The target is the ABC transporter domain of human ATP-binding cassette sub-family B member 6.

Target sequence: IEFENVHFSYADGRETLQDVSFTVMPGQTLALVGPSGAGKSTILRLLFRFYDISSGCIRIDGQDISQVTQASLRSHIGVVPQDTVLFNDTIADNIRYGRVTAGNDEVEAAAQAAGIHDAIMAFPEGYRTQVGERGLKLSGGEKQRVAIARTILKAPGIILLDEATSALDTSNERAIQASLAKVCANRTTIVVAHRLSTVVNADQILVIKDGCIVERGRHEALLSRGGVYADMWQL

Starting minibinder sequence: GREERLERLLDRLERVRKKLRRLIEENPEEAEELYRDELSHYGDAMWMVIMATMARSPEDMDRVMNEMEGHVEEIERSL

The predicted pose of the binder on its target:
């Protein structure tokens, strides 16, 4: 993934990116940190091609994403969003939204890898449990693990994570982190990090402020520089 | 409002997914070739669902729902 001199502003003029350049090597994890509204989620939205950039270039595997079809882009990227949508369907079929052709064995394997299999089997109807607005309401942690299972089924080369900020069940946090680590292993990952513990293991950290990269490096190097990142860590 | 429209679009997507799933189960080894276009539109619709969780304005949500509806309509017309 490459951002080369990327500039962007929303139609309302808010939350701009100014001359954003960075590279994420295959298999690396990049963490985006910074204050709310600094442009972290905008970077994710641009990778989705939710918006077109004002200038610069975004490349995936050397290909300018403006030059590829939406289907081609979609095939490379999996997303674990902050808020997961559950359809009015079984848990099995909610996981199968990641790849609708997947068999039951693949769905079960994805759920095991996402760390939700045991929870599913604790329900009286197991994988056939109806969920969504008209069915059983899953916790935020359970919803997120369904999204992780969807991503495992999709098997993307690139994973985008928008980390939940406020609704984590303490008992589920460790399980979710373990599942995310397994899903992201040997995959290129960009995470919008809201918890500093998430960034400690990142291969590269970008500190985003006012639409600009103000610092970059690994956790230890950024701490010893005593700049913006170090100040955030001392919360 | 917008929440009701999104709910109706998700219900429509659920219905087309169920039809696709039944067709896949009838021909599991040939389904990807037989329903390639429908599966592609389904994938694009799911992409729009993810974009809906990331929409920051009512205008962005309207755009996402319009694109989602277009893909759902293509599948409905084919099935």
């Amino acid at each position: 993934i490459e951002f080369e001199n990327v500039h962007f502003s929303y139609a309302d003029g808010r939350e701009t990116l100014q001359d954003v350049s960075f590279t994420v090597m295959p298999g690396q994890t990049l963490a985006l940190v910074g204050p709310s509204g600094a442009g972290k989620s905008t970077i994710l939205r641009l990778l989705f091609r939710f918006y077109d950039i004002s200038s610069g270039c975004i490349r995936i595997d050397g290909q300018d994403i403006s030059q590829v079809t939406q289907a081609s882009l979609r095939s490379h990227i999996g997303v674990v969003p902050q808020d997961t949508v559950l359809f009015n369907d079984t848990i099995a079929d909610n996981i199968r939204y990641g790849r609708v052709t997947a068999g039951n064995d693949e769905v079960e394997a994805a759920a095991q890898a996402a760390g939700i299999h045991d929870a599913i089997m604790a329900f009286p109807e197991g994988y056939r449990t109806q969920v969504g607005e008209r069915g059983l309401k899953l916790s935020g942690g359970e919803k997120q693990r369904v999204a992780i299972a969807r991503t495992i089924l999709k098997a993307p080369g690139i994973i985008l994570l928008d980390e939940a900020t406020s609704a984590l069940d303490t008992s589920n946090e460790r399980a979710i982190q373990a599942s995310l680590a397994k899903v992201c292993a040997n995959r290129t990952t960009i995470v919008v990090a809201h918890r500093l513990s998430t960034v400690v293991n990142a291969d590269q950290i970008l500190v985003i402020k006012d639409g600009c990269i103000v610092e970059r490096g690994r956790h230890e190097a950024l701490l010893s520089r005593g700049g913006v990142y170090a100040d955030m860590w001392q919360l | 409002g917008r929440e009701e429209r999104l709910e109706r679009l998700l219900d429509r997507l659920e219905r087309v997914r169920k039809k696709l799933r039944r067709l896949i189960e009838e021909n599991p080894e040939e389904a990807e070739e037989l329903y390639r276009d429908e599966l592609s539109h389904y994938g694009d619709a799911m992409w729009m669902v993810i974009m809906a969780t990331m929409a920051r304005s009512p205008e962005d949500m309207d755009r996402v729902m319009n694109e989602m509806e277009g893909h759902v309509e293509e599948i409905e017309r084919s099935l």

All structures and outcomes described here reflect a computational prediction of the interface, not a laboratory measurement.

The first variant, M48N/V49W in binder helix 2, leaves computed binding about level with the starting design. Binder M48 has no stable partner, and N48 only grazes target Q70. The larger W49 still meets target V85 but loses the valine's contact with target F87. New backbone hydrogen bonds to target R74 come with lost contacts elsewhere, and the starting design is kept.

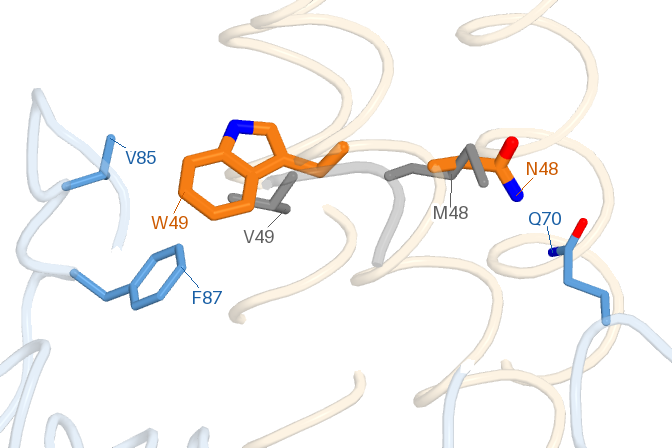
V49W and M48N near target Q70, V85 and F87, with old side chains in gray, new ones in orange and target residues in blue. Here and below, any dashes link polar atoms that lie close in one sampled model; the discussion ignores those that don't recur across predictions.

E14H/R56I, in helix 1 and the loop after helix 2, is expected to have little effect on affinity. Binder H14 replaces a close approach of like charges with a hydrogen bond to target D89. Binder I56 stays against target Y10 but gives up the salt bridges to target D12 and E15. The gain and loss may cancel, and neither mutation is retained.

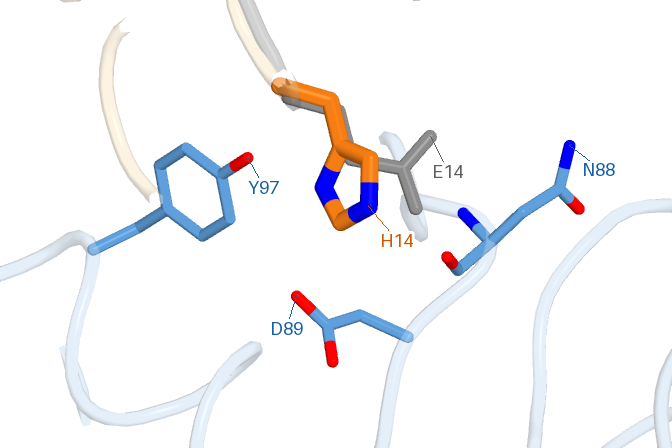
E14H beside target N88, D89 and Y97.

With Y42H in helix 2, computed binding goes up slightly. The histidine rests against target Y97 and V100 just as the tyrosine does, so the contacts do not explain the gain. A smaller ring appears to be sufficient at this site. This variant becomes the best design so far.

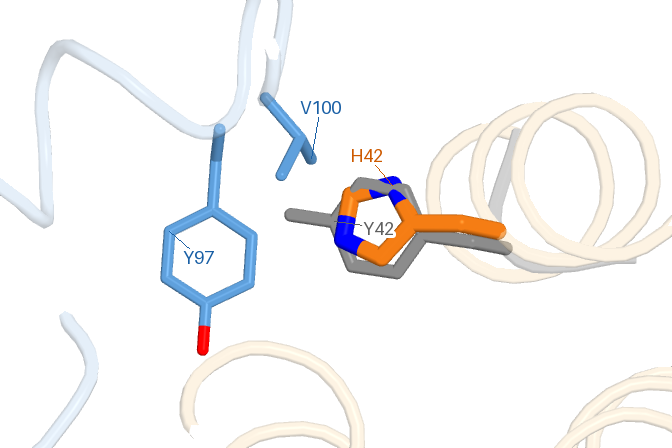
Y42H with target Y97 and V100.

M46A, also in helix 2, makes little difference to predicted affinity. The methionine lies against the aromatic rings of target F87 and Y97, whereas the alanine has no lasting contact. Binder L13 and E14 lose touch with target F87 as well. This nonpolar packing seems dispensable here, but removing it brings no benefit, and the binder keeps M46.

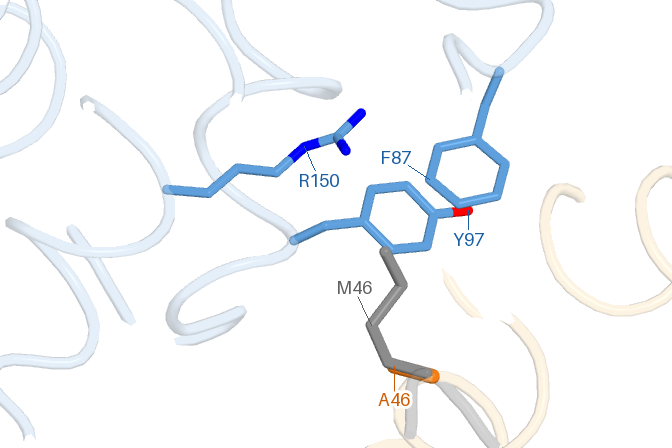
M46A near target F87, Y97 and R150.

For W47L/R63Y, in helices 2 and 3, computed binding is essentially unchanged. Binder L47 holds on to target F48 and R74 but no longer reaches target I77 and V79. Binder Y63 remains against target F50 without the arginine's hydrogen bond to its backbone. The result suggests that neither the large indole ring nor that bond is essential. The pair is not carried forward.

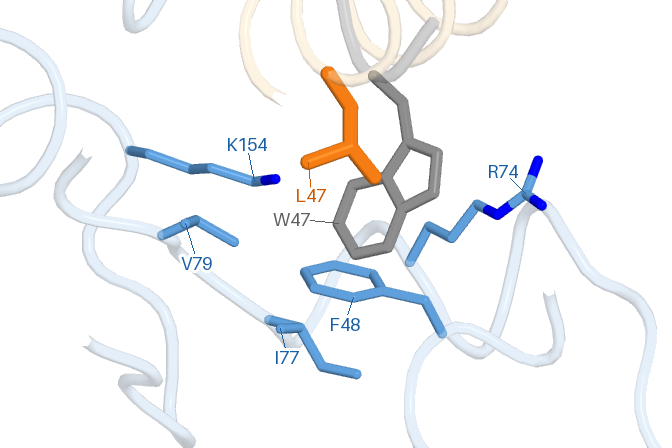
W47L among target F48, R74, I77, V79 and K154.

R17F/D60E, in helices 1 and 3, is expected to enhance affinity greatly. Binder R17 forms salt bridges with target D89 and D93 and a hydrogen bond to target Y97. The phenylalanine gives these up and lies against target D93, R96, Y97 and V100, a surface that may suit a neutral ring better than another positive charge. Binder E60, one methylene longer than aspartate, keeps the contacts with target F50 and Y51 and adds a salt bridge to target R45. Either mutation or both could account for the gain, and both enter the best design so far.

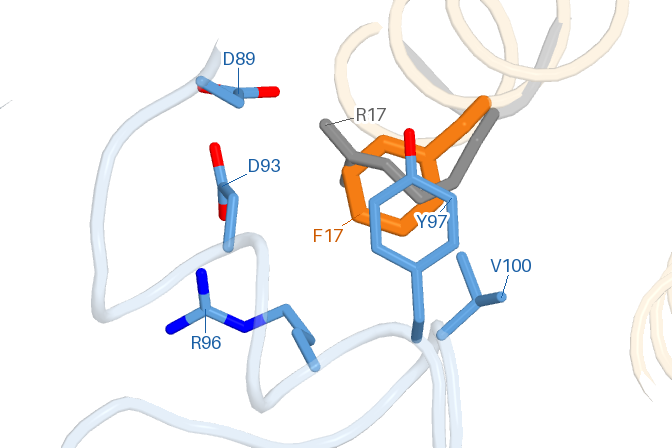
R17F with target D89, D93, R96, Y97 and V100.

Computed binding goes down with M46I/E60Q, in helices 2 and 3. Binder I46 touches target F87 and Y97 as the methionine does. The neutral Q60 keeps the hydrogen bond to target Y51 but loses both the salt bridge to target R45 and the packing against target F50 and Y51. The missing charge is a plausible cause, although a branched isoleucine in the helix could also contribute. Both mutations are dropped.

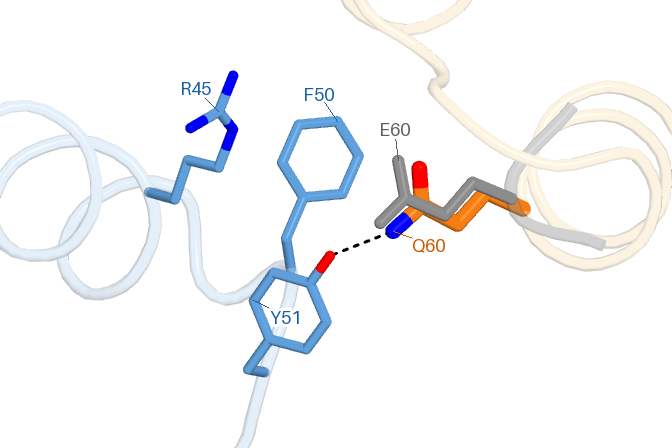
E60Q beside target R45, F50 and Y51.

I24M/H42L, in helices 1 and 2, is expected to reduce affinity. Binder M24 preserves the isoleucine's contacts with target V100 and T101, while L42 retains target V100 but loses Y97. The hydrogen bond from binder E32 to target T101 also disappears. Leucine may be a poor substitute for a ring beside the target tyrosine, though its effect is not isolated. The best design so far stands.

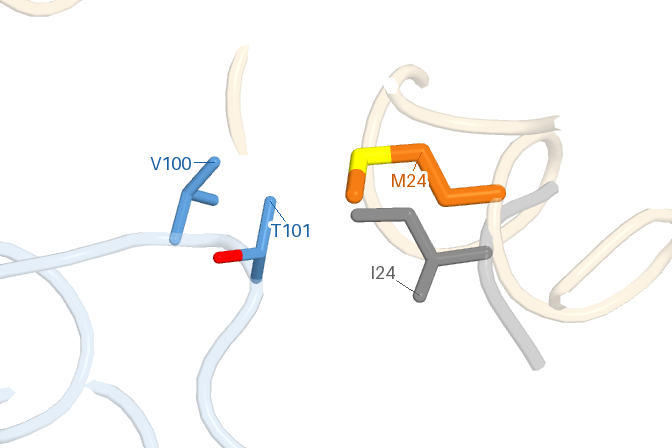
I24M next to target V100 and T101.

When helix 2 carries L39W/D44Y, computed binding goes down. Binder W39 meets the same target residues as the leucine, V100 and T101, but binder H42 loses its contact with target V100, possibly through crowding. Binder Y44 trades the salt bridge with target R74 for contact with target A71. Added bulk or the lost charge pair could be responsible, and the variant is set aside.

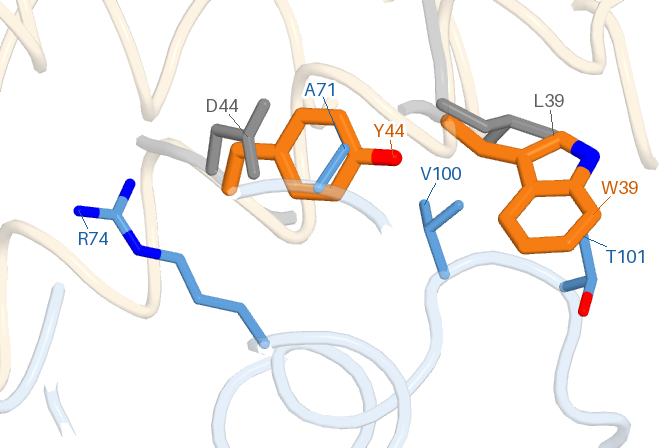
L39W and D44Y with target A71, R74, V100 and T101.

D44E/W47F, in the same helix, is expected to enhance affinity slightly. Binder E44 preserves the salt bridge to target R74, and its longer side chain also reaches target A71. Binder F47 covers the same largely nonpolar patch as the tryptophan, formed by target F48, R74, I77 and V79. Binder M48 also gains contact with target F50. The added packing may explain the small gain, which cannot be assigned to either mutation alone. This variant becomes the best design so far.

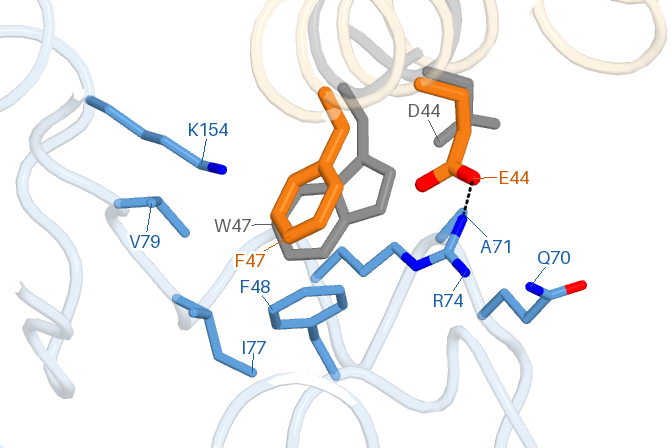
W47F and D44E among target F48, A71, R74, I77 and V79.

K18R/R56Y, in helix 1 and the loop after helix 2, leaves predicted affinity about where it is. Binder R18 keeps the hydrogen bond to the backbone of target N88 and forms a salt bridge with target D89. Binder Y56 stays against target Y10 and hydrogen-bonds to target R14. It loses the salt bridge to target E15 but also removes a positive charge near target R45. These exchanges may balance, and the pair is not adopted.

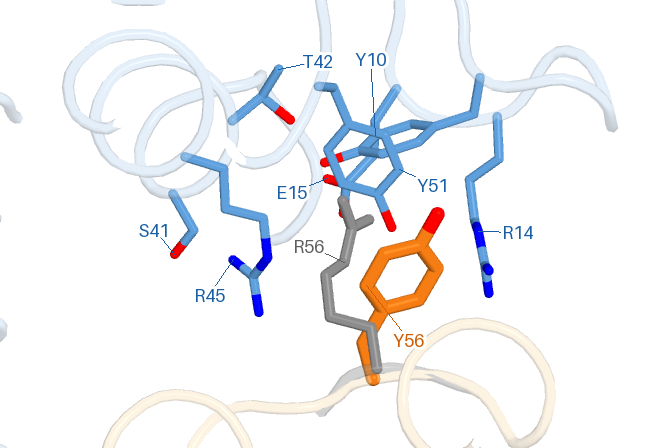
R56Y near target Y10, R14, E15 and R45.

H42N/R63M, in helices 2 and 3, is expected to reduce affinity. Binder N42 loses target Y97 and only brushes V100. Binder M63 lies against target F50 and Y51 but cannot supply the arginine's hydrogen bond to the target backbone. Because the earlier variant containing R63Y tolerates losing that bond, binder position 42 is the likelier source of the decline. Neither mutation is kept.

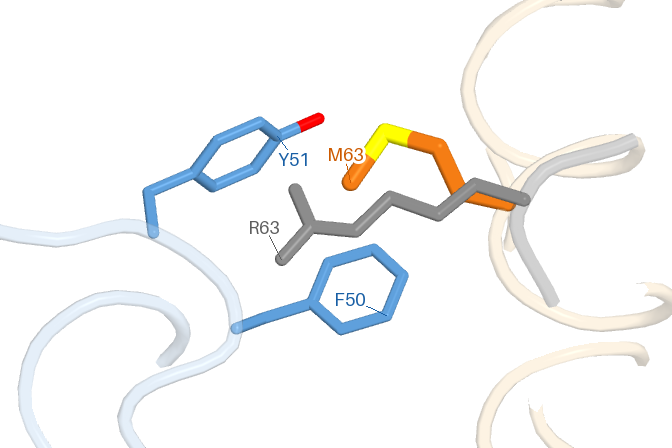
R63M beside target F50 and Y51.

With E14W/H42D, in helices 1 and 2, computed binding goes down. Binder W14 keeps contact with target F87 and swaps contact with target N88 for a hydrogen bond to D89, while binder L10 and L13 lose their hold on target F87. Binder D42 no longer meets target Y97 and scarcely reaches V100. A short, charged side chain probably suits that nonpolar surface poorly, although the tryptophan may share the blame. The variant is discarded.

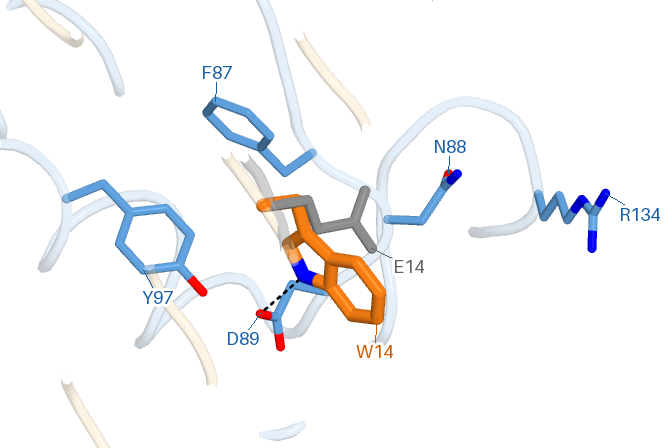
E14W with target F87, N88, D89, Y97 and R134.

E14H/M51F, in helices 1 and 2, has no clear effect on computed binding. Binder H14 stays on target F87 and hydrogen-bonds to target D89. Nearby, binder K18 exchanges its hydrogen bond to the backbone of target N88 for salt bridges with target D89 and D93. Binder F51 contacts target F48 and F50 as the methionine does, suggesting that either hydrophobic side chain serves. The binder keeps E14 and M51.

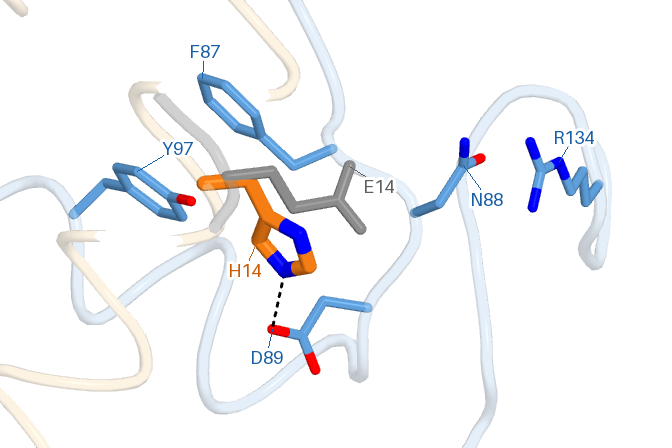
E14H near target F87, N88, D89, Y97 and R134.

For F47S/S57W, in helix 2 and the following loop, predicted affinity holds roughly steady. Binder S47 touches only target F48, giving up R74, I77 and V79. Binder W57 rests against target Y10 and R14, where the original serine only skims the latter. New loop contacts could be offsetting a loss in the helix, or both mutations could matter little. The pair is not retained.

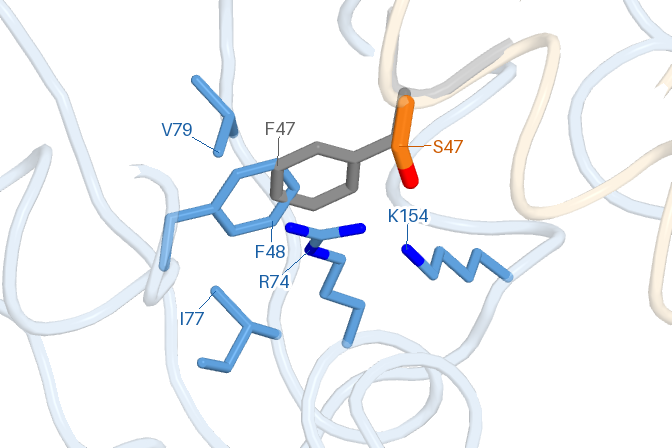
F47S, from the F47S/S57W variant, with target F48, R74, I77, V79 and K154.

F47S alone leaves computed binding about equal to that of the best design so far. The serine again keeps only target F48, while binder E60 gains packing against target R45. Compensation by S57W therefore seems unnecessary, and the ring at binder position 47 appears to contribute less than its contacts suggest. With no gain from serine, the binder keeps F47.

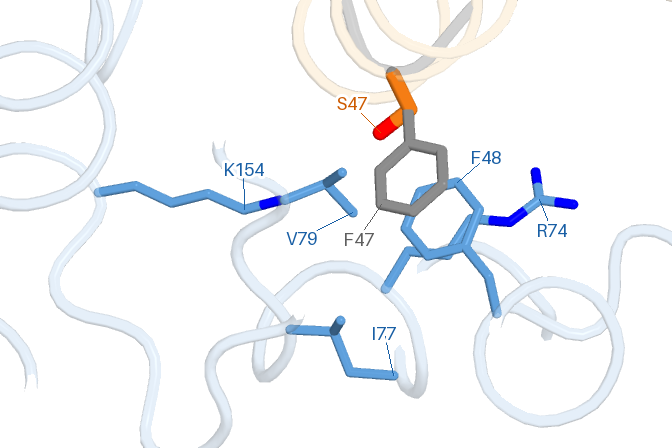
F47S as a single mutation, with target F48, R74, I77, V79 and K154.

The best design overall carries R17F/Y42H/D44E/W47F/D60E. Its predicted binding is far better than that of the starting design, and its interface is modelled with moderate confidence.

Final sequence: GREERLERLLDRLERVFKKLRRLIEENPEEAEELYRDELSHHGEAMFMVIMATMARSPEEMDRVMNEMEGHVEEIERSL

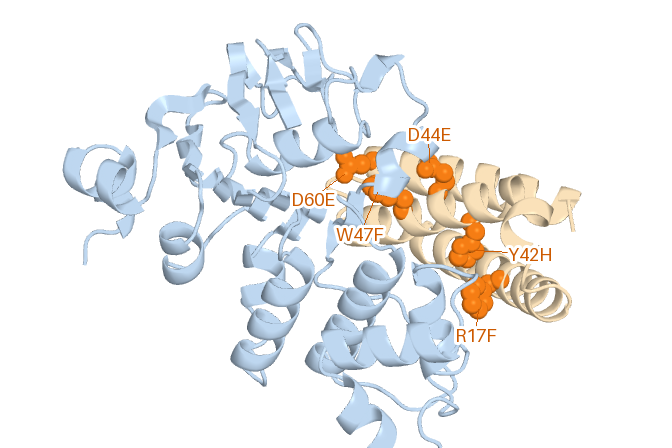
The final complex, with the target in pale blue, the binder in pale orange and side chains that differ from the start as orange spheres.

Against this target, the predictions most strongly favor phenylalanine at binder position 17, lying on target D93, R96, Y97 and V100, together with glutamate at binder position 60, reaching target R45 and Y51. At binder position 42 they favor a ring against target Y97 and V100, with histidine slightly ahead of tyrosine. At binder position 44 they favor an acid paired with target R74. Around these sites, nonpolar binder residues cover the target's hydrophobic patches: L10 and L13 at target F87, I24 and L39 at target V100, and M51 and V64 at target F50.

The predictions argue against leucine, asparagine or aspartate at binder position 42, against removing the negative charge at 44 or 60, and possibly against extra bulk at 39, although each of these cautions rests on paired mutations. Binder positions 46 and 47 each tolerate a small side chain, and loop position 56 appears to accept uncharged ones, so a residue that looks well connected is not necessarily one that carries the predicted affinity.